Scientist: The target is a DUF503 domain-containing protein from Sebaldella, with this sequence: MYVSVLKLKMKLPYSESLKDKRMVKNSVRDKIERNYKALVKEIDTQDNKKVLSLGVIYASSAQTNAEQQINKILEYLERNYDYEFYETEKYIEKF

The starting binder is a nanobody, numbered straight along its chain: QVQLQESGGGLVQPGGSLRLSCAASGTIDDDRAMGWYRQAPGKERELVASILSPDSTDYAESVEGRFTISRDNVKNTLYLQMNSLKPEDTAMYYCRDLMRASWGQGTQVTVSS

This is the structural model for those sequences.
């Protein structure tokens, strides 16, 4: 089994509250979980309303599929969310 | 890129109703995460209602049961039906594409006591 992880940060310049950040997070989680069958979790920046730090986790029996899925997810986010993405990291591990 | 234009604001008496509209220049399909925000003078802008998918809506506690968010994909329009309006609902109302970082100009709602 292969597990792929995508870590990224988003700048939220117009976010005025942690609730407002939570709604952007919920939008991302909904689209990724529904369209790509991956898990999405906020990491590291829970108390910063201007930064959304996310971890995306996907599992597959095929290494190529695990790698391609997180690449597709990142492309989808960059194409469809008009926010600045930075500190993007990709990992893949065999279990 | 979707451009958003709010309309339907105005002056209304307490207990009255208004329906805000948000016309989009592009497609607003069932997958587009949208919301309504408001800002009263001297206060922070707050989320009032959101629609993340056809079956996923959320409301601020202060408006739940009185306001209803909906969309019409044929007209590319997001709606906010506001019933039982109160003076504390007086604010500038903004439509937002939650997948975008920018805001529209807003439409003023004034509920006179």
């Amino acid at each position: 089994m292969y597990v792929s992880v995508l870590k990224l940060k988003m700048k939220l310049p117009y976010s005025e509250s942690l609730k407002d950040k939570r709604m952007v997070k919920n939008s991302v989680r909904d689209k990724i979980e529904r369209n790509y069958k991956a898990l999405v979790k906020e990491i590291d920046t829970q108390d910063n309303k201007k930064v959304l730090s996310l971890g995306v986790i996907y599992a597959s029996s095929a290494q190529t599929n695990a790698e391609q899925q997180i690449n597709k997810i990142l492309e989808y986010l960059e194409r469809n969310y008009d926010y600045e993405f930075y500190e993007t990291e990709k990992y893949i591990e065999k279990f | 890129q979707v451009q958003l234009q709010e309309s339907g604001g105005g002056l209304v008496q307490p207990g009255g109703s208004l329906r805000l509209s948000c016309a989009a220049s592009g497609t607003i399909d069932d997958d587009r995460a949208m919301g309504w925000y408001r800002q009263a003078p001297g206060k922070e802008r707050e989320l009032v209602a959101s629609i993340l998918s056809p079956d996923s809506t959320d409301y601020a506690e202060s408006v739940e049961g009185r306001f209803t968010i909906s969309r019409d994909n044929v007209k590319n329009t997001l709606y906010l039906q506001m019933n039982s309006l109160k003076p504390e609902d007086t604010a500038m109302y903004y439509c937002r594409d939650l997948m975008r970082a920018s805001w529209g100009q807003g439409t003023q709602v004034t509920v006179s006591s």

Colleague: All the structures and binding outcomes here come from computational prediction, not from measurement.

Scientist: What does Asp31→Glu do in the nanobody's CDR1 loop?

Colleague: Predicted affinity is essentially unchanged, so the starting design remains the running best. Like Asp, Glu makes a backbone hydrogen bond to target Lys31 and a salt bridge with target Arg34. The longer acid adds a salt bridge with Lys31 but nears the target's negative Asp30, while binder Trp103 loses its packing against target Tyr14. These changes may cancel.

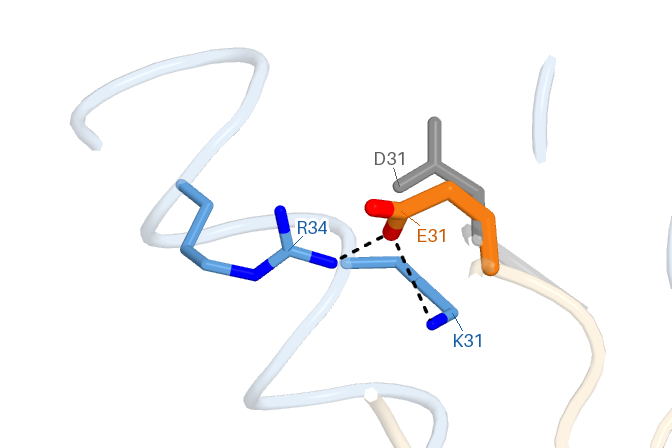
Binder Asp31→Glu beside target Lys31 and Arg34, with the old side chain in gray, the new one in orange and target residues in blue. The close-ups each come from a single predicted structure, whose polar contacts are dashed; some don't hold up in repeat predictions, and the text doesn't count them.

Scientist: And Arg100→Lys, in CDR3?

Colleague: The modelled interaction holds about level, and the mutation is not kept. Lys preserves the positive charge and rests against target Asp82 as Arg does, though the backbone hydrogen bond to target Tyr83 disappears.

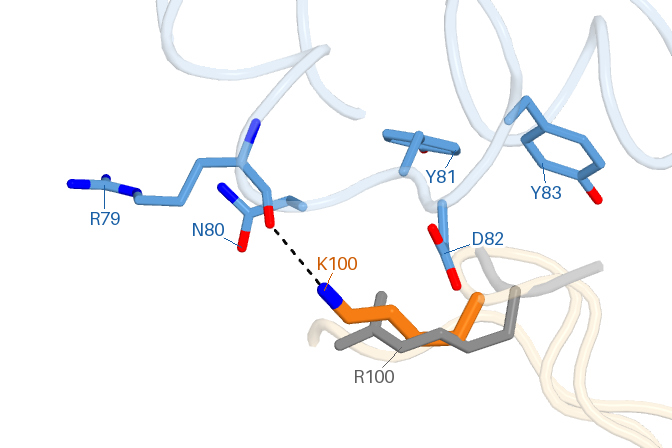
Binder Arg100→Lys with target Arg79 through Tyr83.

Scientist: What about Ser50→Arg, in CDR2?

Colleague: It is predicted to destabilize the complex severely, so Ser stays. Ser only grazes target Met23, and the mutant cannot be placed reliably on the target. A long, charged side chain may simply not fit there.

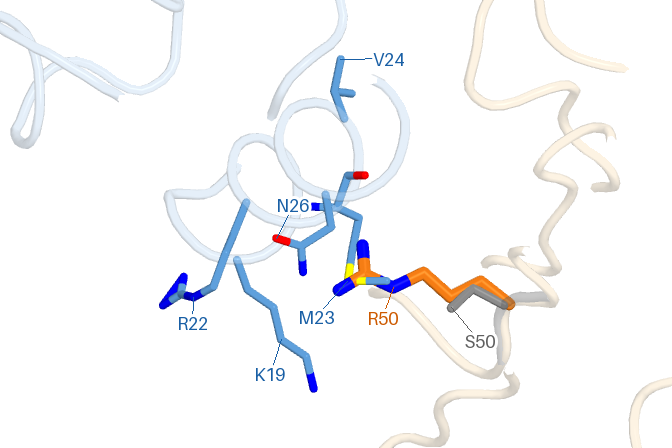
Binder Ser50→Arg laid onto the earlier design's pose, with target Lys19, Arg22, Met23, Val24 and Asn26.

Scientist: How does Arg96→Gly fare in CDR3?

Colleague: Predicted affinity hardly moves, and the running best stands. Gly gives up Arg's salt bridge with target Asp20 and hydrogen bond to target Tyr83, and binder Tyr37 and Arg100 also lose contacts. However, the binder's framework Arg45 now pairs with Asp20 and hydrogen-bonds to the backbone of target Tyr14, which may compensate.

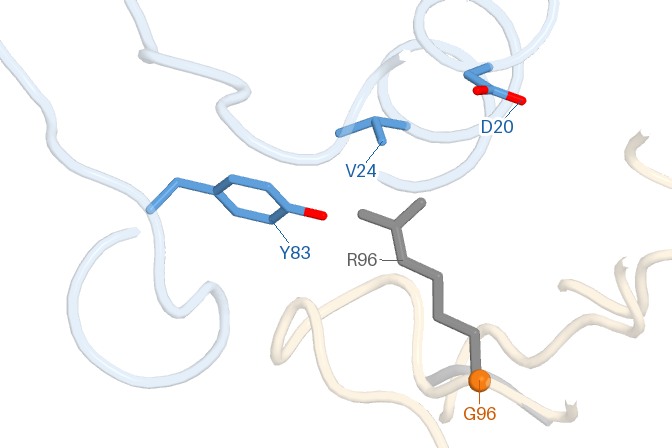
Binder Arg96→Gly with target Asp20, Val24 and Tyr83.

Scientist: Take Leu52→Ala + Ser102→Glu, in CDR2 and CDR3.

Colleague: The modelled interaction gets weaker, and neither is kept. Binder Leu52 lies against Asn26 and Ser27 on a target helix and makes a backbone hydrogen bond to target Lys31, whereas Ser102 has no consistent contact. Shrinking Leu could cost that packing, but the mutant's placement is uncertain and the two effects cannot be separated.

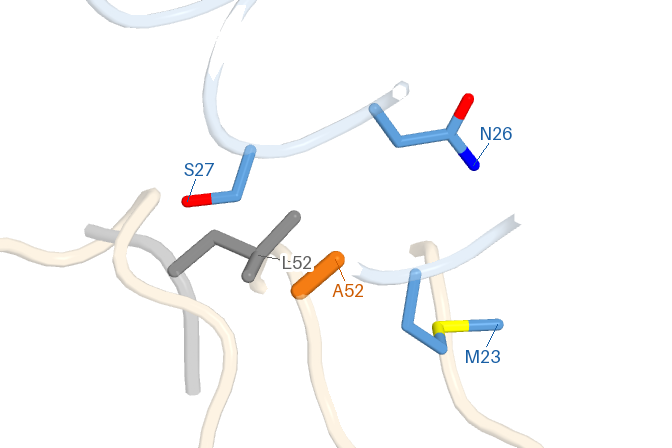
Binder Leu52→Ala with target Met23, Asn26 and Ser27.

Scientist: What happens with Ala101→Leu, in CDR3?

Colleague: It has no clear effect on the predicted stability of the complex, so Ala remains. Leu keeps Ala's packing against target Tyr14 and Tyr83 and reaches target Pro13 too, while binder Arg100 loses its backbone hydrogen bond to Tyr83. There appears to be room for a larger hydrophobic group, but no net reward.

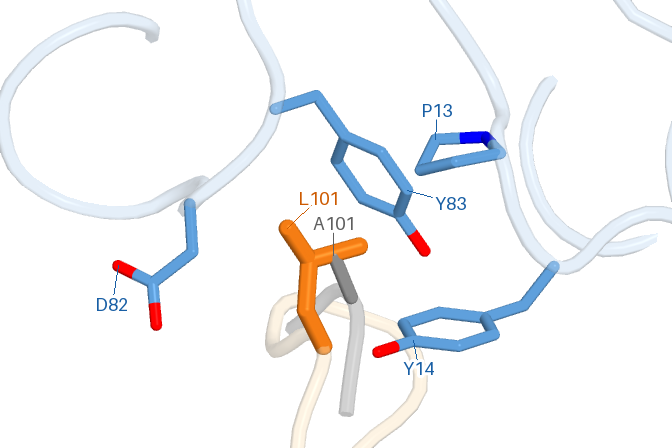
Binder Ala101→Leu with target Pro13, Tyr14, Asp82 and Tyr83.

Scientist: And Leu52→Glu + Ser53→Thr, both in CDR2?

Colleague: Predicted affinity is lower, and the pair is dropped. No dependable arrangement emerges for this complex. Glu replaces Leu's hydrophobic surface with a negative charge not far from target Asp30, which binder Ser53 just brushes. That could be unfavorable, although Thr may contribute too.

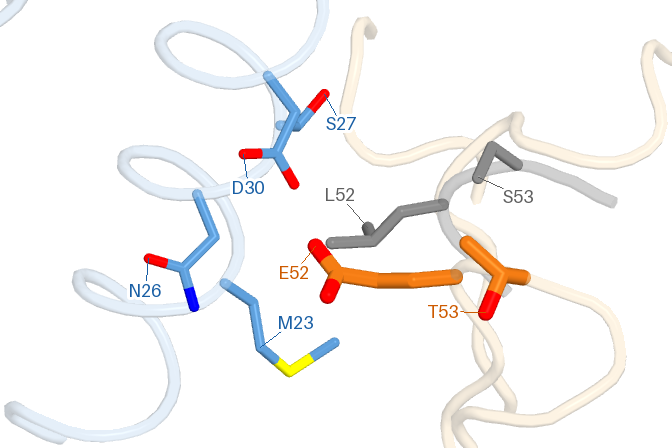
Binder Leu52→Glu + Ser53→Thr with target Met23, Asn26, Ser27 and Asp30.

Scientist: What does Arg100→Asn give?

Colleague: The modelled interaction is about as strong as before, so the running best is unchanged. The shorter, neutral Asn loses the packing against target Asp82 but retains the backbone hydrogen bond to target Tyr83. Positive charge here seems dispensable in this design.

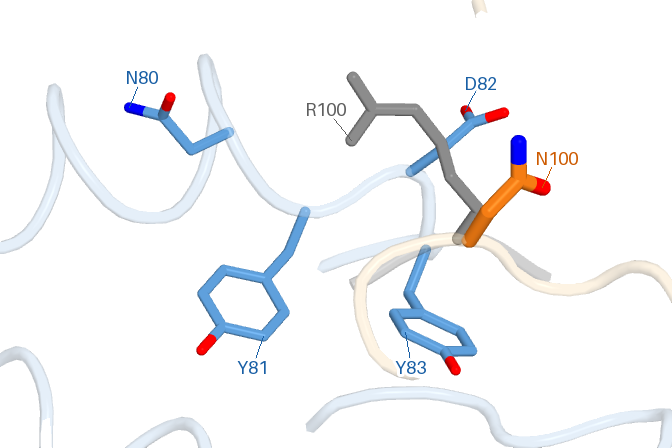
Binder Arg100→Asn with target Asn80 through Tyr83.

Scientist: How about Asp31→Gly?

Colleague: That is predicted to destabilize the complex, and it is set aside. The mutant's position is unresolved, but Gly cannot make Asp's salt bridge with target Arg34, and it may loosen the loop. Since Glu is tolerated, the acidic group probably matters.

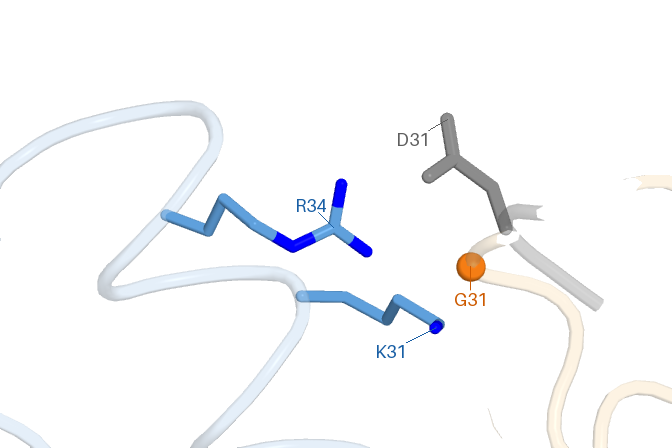
Binder Asp31→Gly laid onto the earlier design's pose, with target Lys31 and Arg34.

Scientist: What comes of Leu52→Phe?

Colleague: Predicted affinity falls, so Leu stays. This mutation is made alone, so the loss belongs to position 52. With no trustworthy geometry, the reason is an inference: a broad, rigid ring may fit against target Asn26 and Ser27 less well than Leu, even though both are hydrophobic.

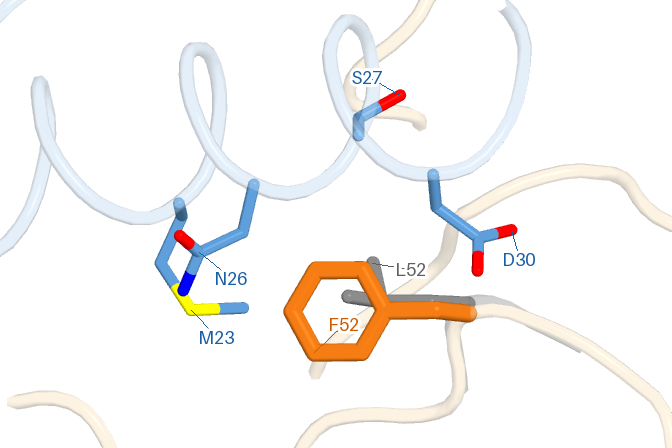
Binder Leu52→Phe with target Met23, Asn26, Ser27 and Asp30.

Scientist: And Arg100→His?

Colleague: The modelled interaction weakens, and His is not adopted. Whether it retains Arg's contacts with target Asp82 and Tyr83 is unclear, because the binding mode is uncertain. Charge loss alone is a poor explanation, as neutral Asn is tolerated. The ring's shape might be responsible, but the contacts do not settle it.

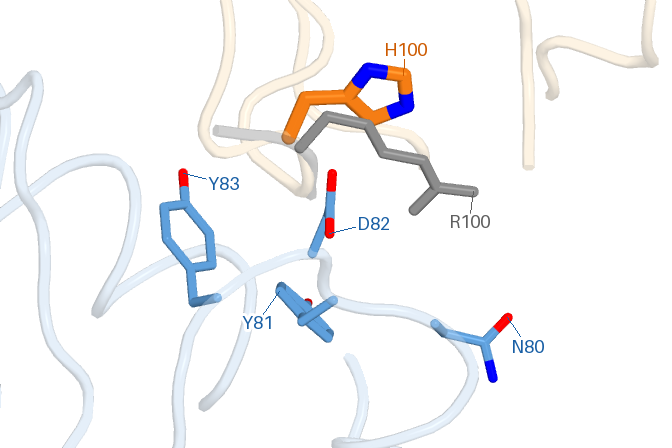
Binder Arg100→His with target Asn80 through Tyr83.

Scientist: What about Leu98→Phe + Ala101→Gly, both in CDR3?

Colleague: Together they are predicted to stabilize the complex greatly, and this becomes the running best. Phe keeps Leu's backbone hydrogen bond to target Tyr83 and adds packing against target Met23, whose flexible, nonpolar side chain suits an aromatic ring. Gly trades Ala's packing on target Tyr14 and Tyr83 for a backbone hydrogen bond to Tyr83. Binder Met99 gains contact with target Lys31, while binder Arg96 and Arg100 lose their hydrogen bonds to Tyr83. The loop may be settling differently, but neither mutation can take the credit alone.

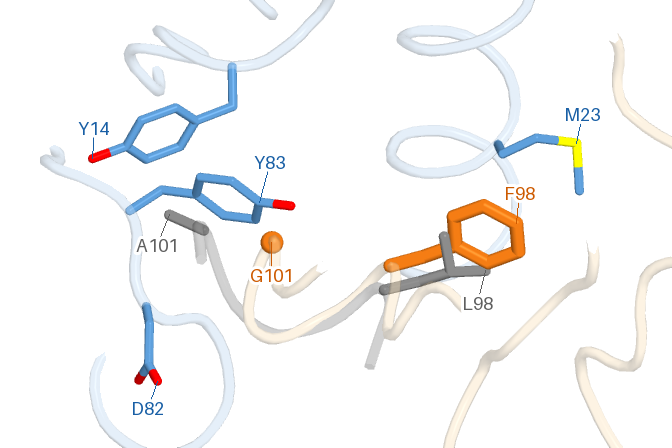
Binder Leu98→Phe + Ala101→Gly with target Tyr14, Met23, Asp82 and Tyr83.

Scientist: With those in place, what does Arg100→Lys do?

Colleague: Predicted affinity is higher, and Lys joins the running best. Here Arg only rests against target Asp82. Lys retains that contact, forms a salt bridge with Asp82 and hydrogen-bonds to the backbone of target Asn80. Binder Arg96 also gains a hydrogen bond to the backbone of target Asp20, though binder Asp31 loses packing against target Lys31. The same mutation is neutral in the starting design, so the altered CDR3 presumably positions the Lys amine better.

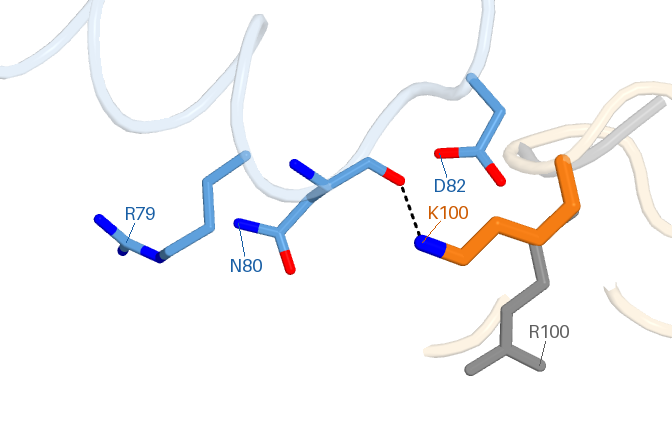
Binder Arg100→Lys with target Arg79, Asn80 and Asp82.

Scientist: And Asp31→Glu on this running best?

Colleague: The modelled interaction gets stronger, so Glu is carried forward. It keeps Asp's backbone hydrogen bond to target Lys31 and salt bridge with target Arg34, and its extra reach adds a salt bridge with Lys31 despite the nearby target Asp30. Those contacts also appear when this mutation is made in the starting design, so they do not explain the different outcome. One possible reason is that no contact is lost elsewhere this time.

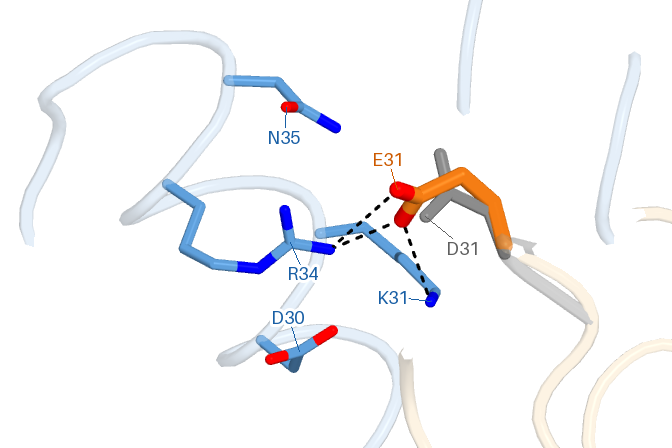
Binder Asp31→Glu with target Asp30, Lys31, Arg34 and Asn35.

Scientist: How does Ser56→Arg do in CDR2?

Colleague: Predicted affinity stays much the same, and Ser is retained. Ser only skims target Asp30. Arg forms a salt bridge with it but also approaches the target's positive Arg34, so attraction and repulsion may balance on this patch of mixed charge.

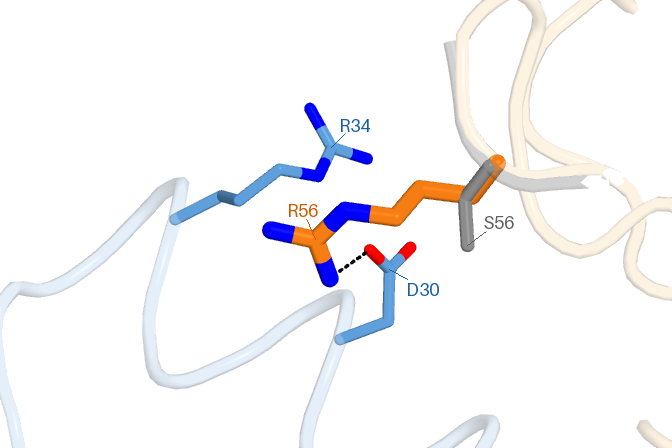
Binder Ser56→Arg with target Asp30 and Arg34.

Scientist: What about Arg96→Asp + Gly101→Asp?

Colleague: The modelled interaction gets much weaker, and both are discarded. In the running best, binder Arg96 lies against target Asp20 and hydrogen-bonds to its backbone, while Gly101 lightly contacts target Tyr14 and Tyr83. The mutant has no reliable placement. Because Gly at 96 is tolerated in the starting design, repulsion from target Asp20 or Asp82 seems likelier than the loss of Arg alone, though either new acid could be responsible.

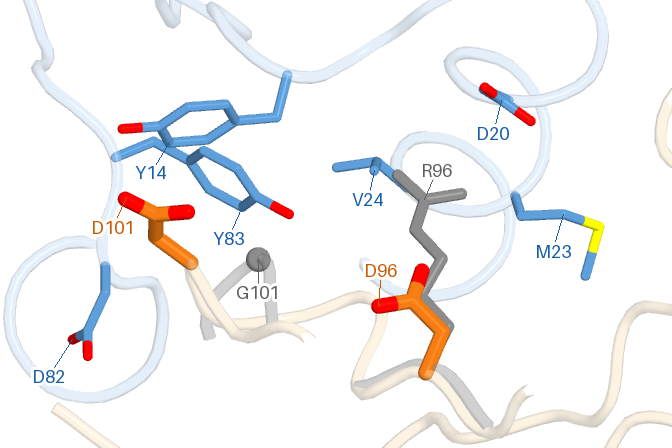
Binder Arg96→Asp + Gly101→Asp laid onto the earlier design's pose, with target Tyr14, Asp20, Met23, Val24, Asp82 and Tyr83.

Scientist: And Leu52→Ile + Pro54→Asp, in CDR2?

Colleague: Predicted affinity is far lower, leaving the running best as it is. Ile keeps Leu's contacts with target Ser27, Asp30 and Lys31 but exchanges Asn26 for Met23. Neither Pro nor Asp at 54 makes a lasting contact. Binder Tyr37 engages target Asp20, while binder Arg96 loses its hydrogen bond there. These modest shifts do not explain so large a drop. Ile's different branching or the loss of Pro's rigidity might disturb the loop.

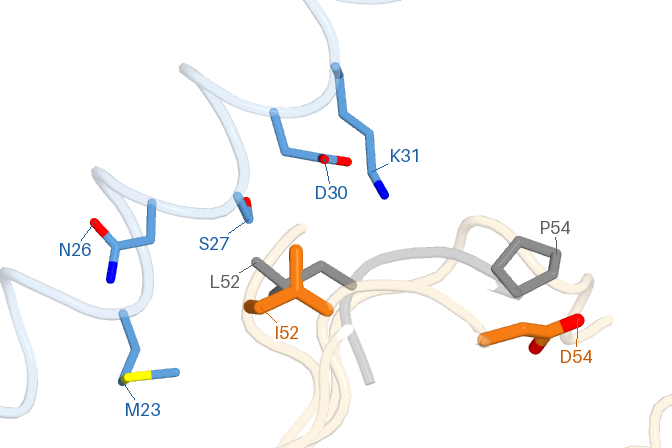
Binder Leu52→Ile + Pro54→Asp with target Met23, Asn26, Ser27, Asp30 and Lys31.

Scientist: What does Ala33→Ser do in CDR1?

Colleague: It is predicted to leave the complex about equally stable, and it is not kept. The new hydroxyl turns a glancing contact with target Ser27 into a hydrogen bond. Binder Tyr37 gains a hydrogen bond to target Asp20, while binder Arg96 loses its own. Such bonds may gain little because they replace bonds to water.

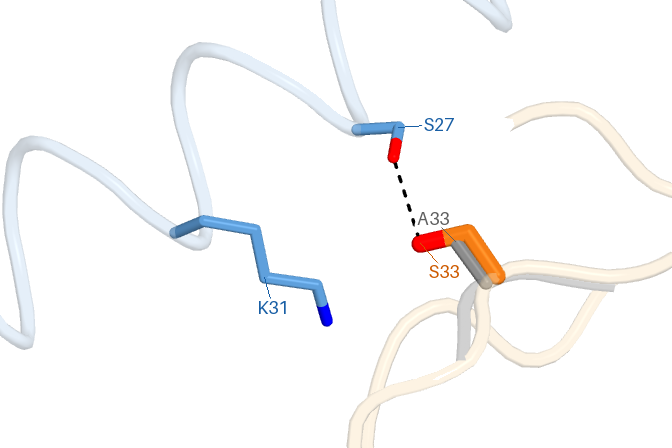
Binder Ala33→Ser with target Ser27 and Lys31.

Scientist: Which design is best overall?

Colleague: The one carrying Asp31→Glu + Leu98→Phe + Arg100→Lys + Ala101→Gly. Its predicted affinity is far higher than the starting design's, and its interface is modelled with confidence. Its sequence is: QVQLQESGGGLVQPGGSLRLSCAASGTIDDERAMGWYRQAPGKERELVASILSPDSTDYAESVEGRFTISRDNVKNTLYLQMNSLKPEDTAMYYCRDFMKGSWGQGTQVTVSS

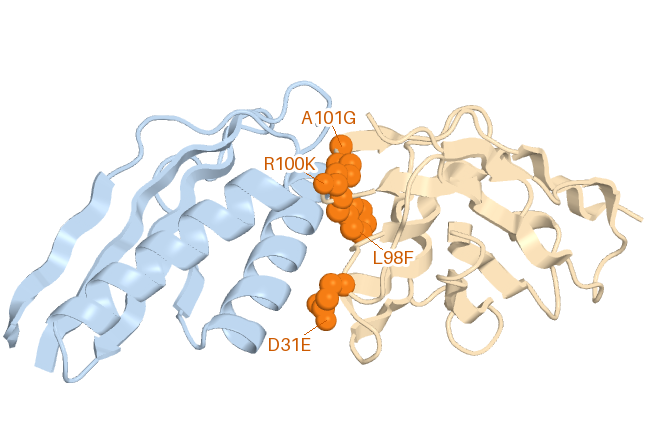
The whole final complex, with the target in pale blue, the binder in pale orange and side chains that differ from the start as orange spheres.

Scientist: So what does this target want from a binder?

Colleague: The predictions favor a binder that spans the target's helical surface from Asp20 to Arg34 and the stretch from Asn80 to Tyr83. On the helical side, they favor an acid at binder position 31, with Glu reaching both target Lys31 and Arg34, and Leu at 52 against target Asn26, Ser27 and Asp30. Target Met23 takes hydrophobic packing from the binder's framework Leu47 and from Phe98, which is favored together with Gly101.

In CDR3, Met99 lies against target Asn80 and Tyr81 and pairs backbone to backbone with Asp82. Once Phe98 and Gly101 are present, Lys is preferred to Arg at 100, where it engages target Asn80 and Asp82. Binder Arg96 contacts target Asp20, although it is replaceable in the starting design.

The predictions argue against Arg at binder position 50, Gly at 31, His at 100, and acids at 96 and 101 together. Every design that replaces Leu52 has lower predicted affinity, though only Phe is tested alone. An added salt bridge or hydrogen bond is not enough by itself, especially beside a like charge, and a mutation that is neutral in one design can be favored once the rest of the interface changes.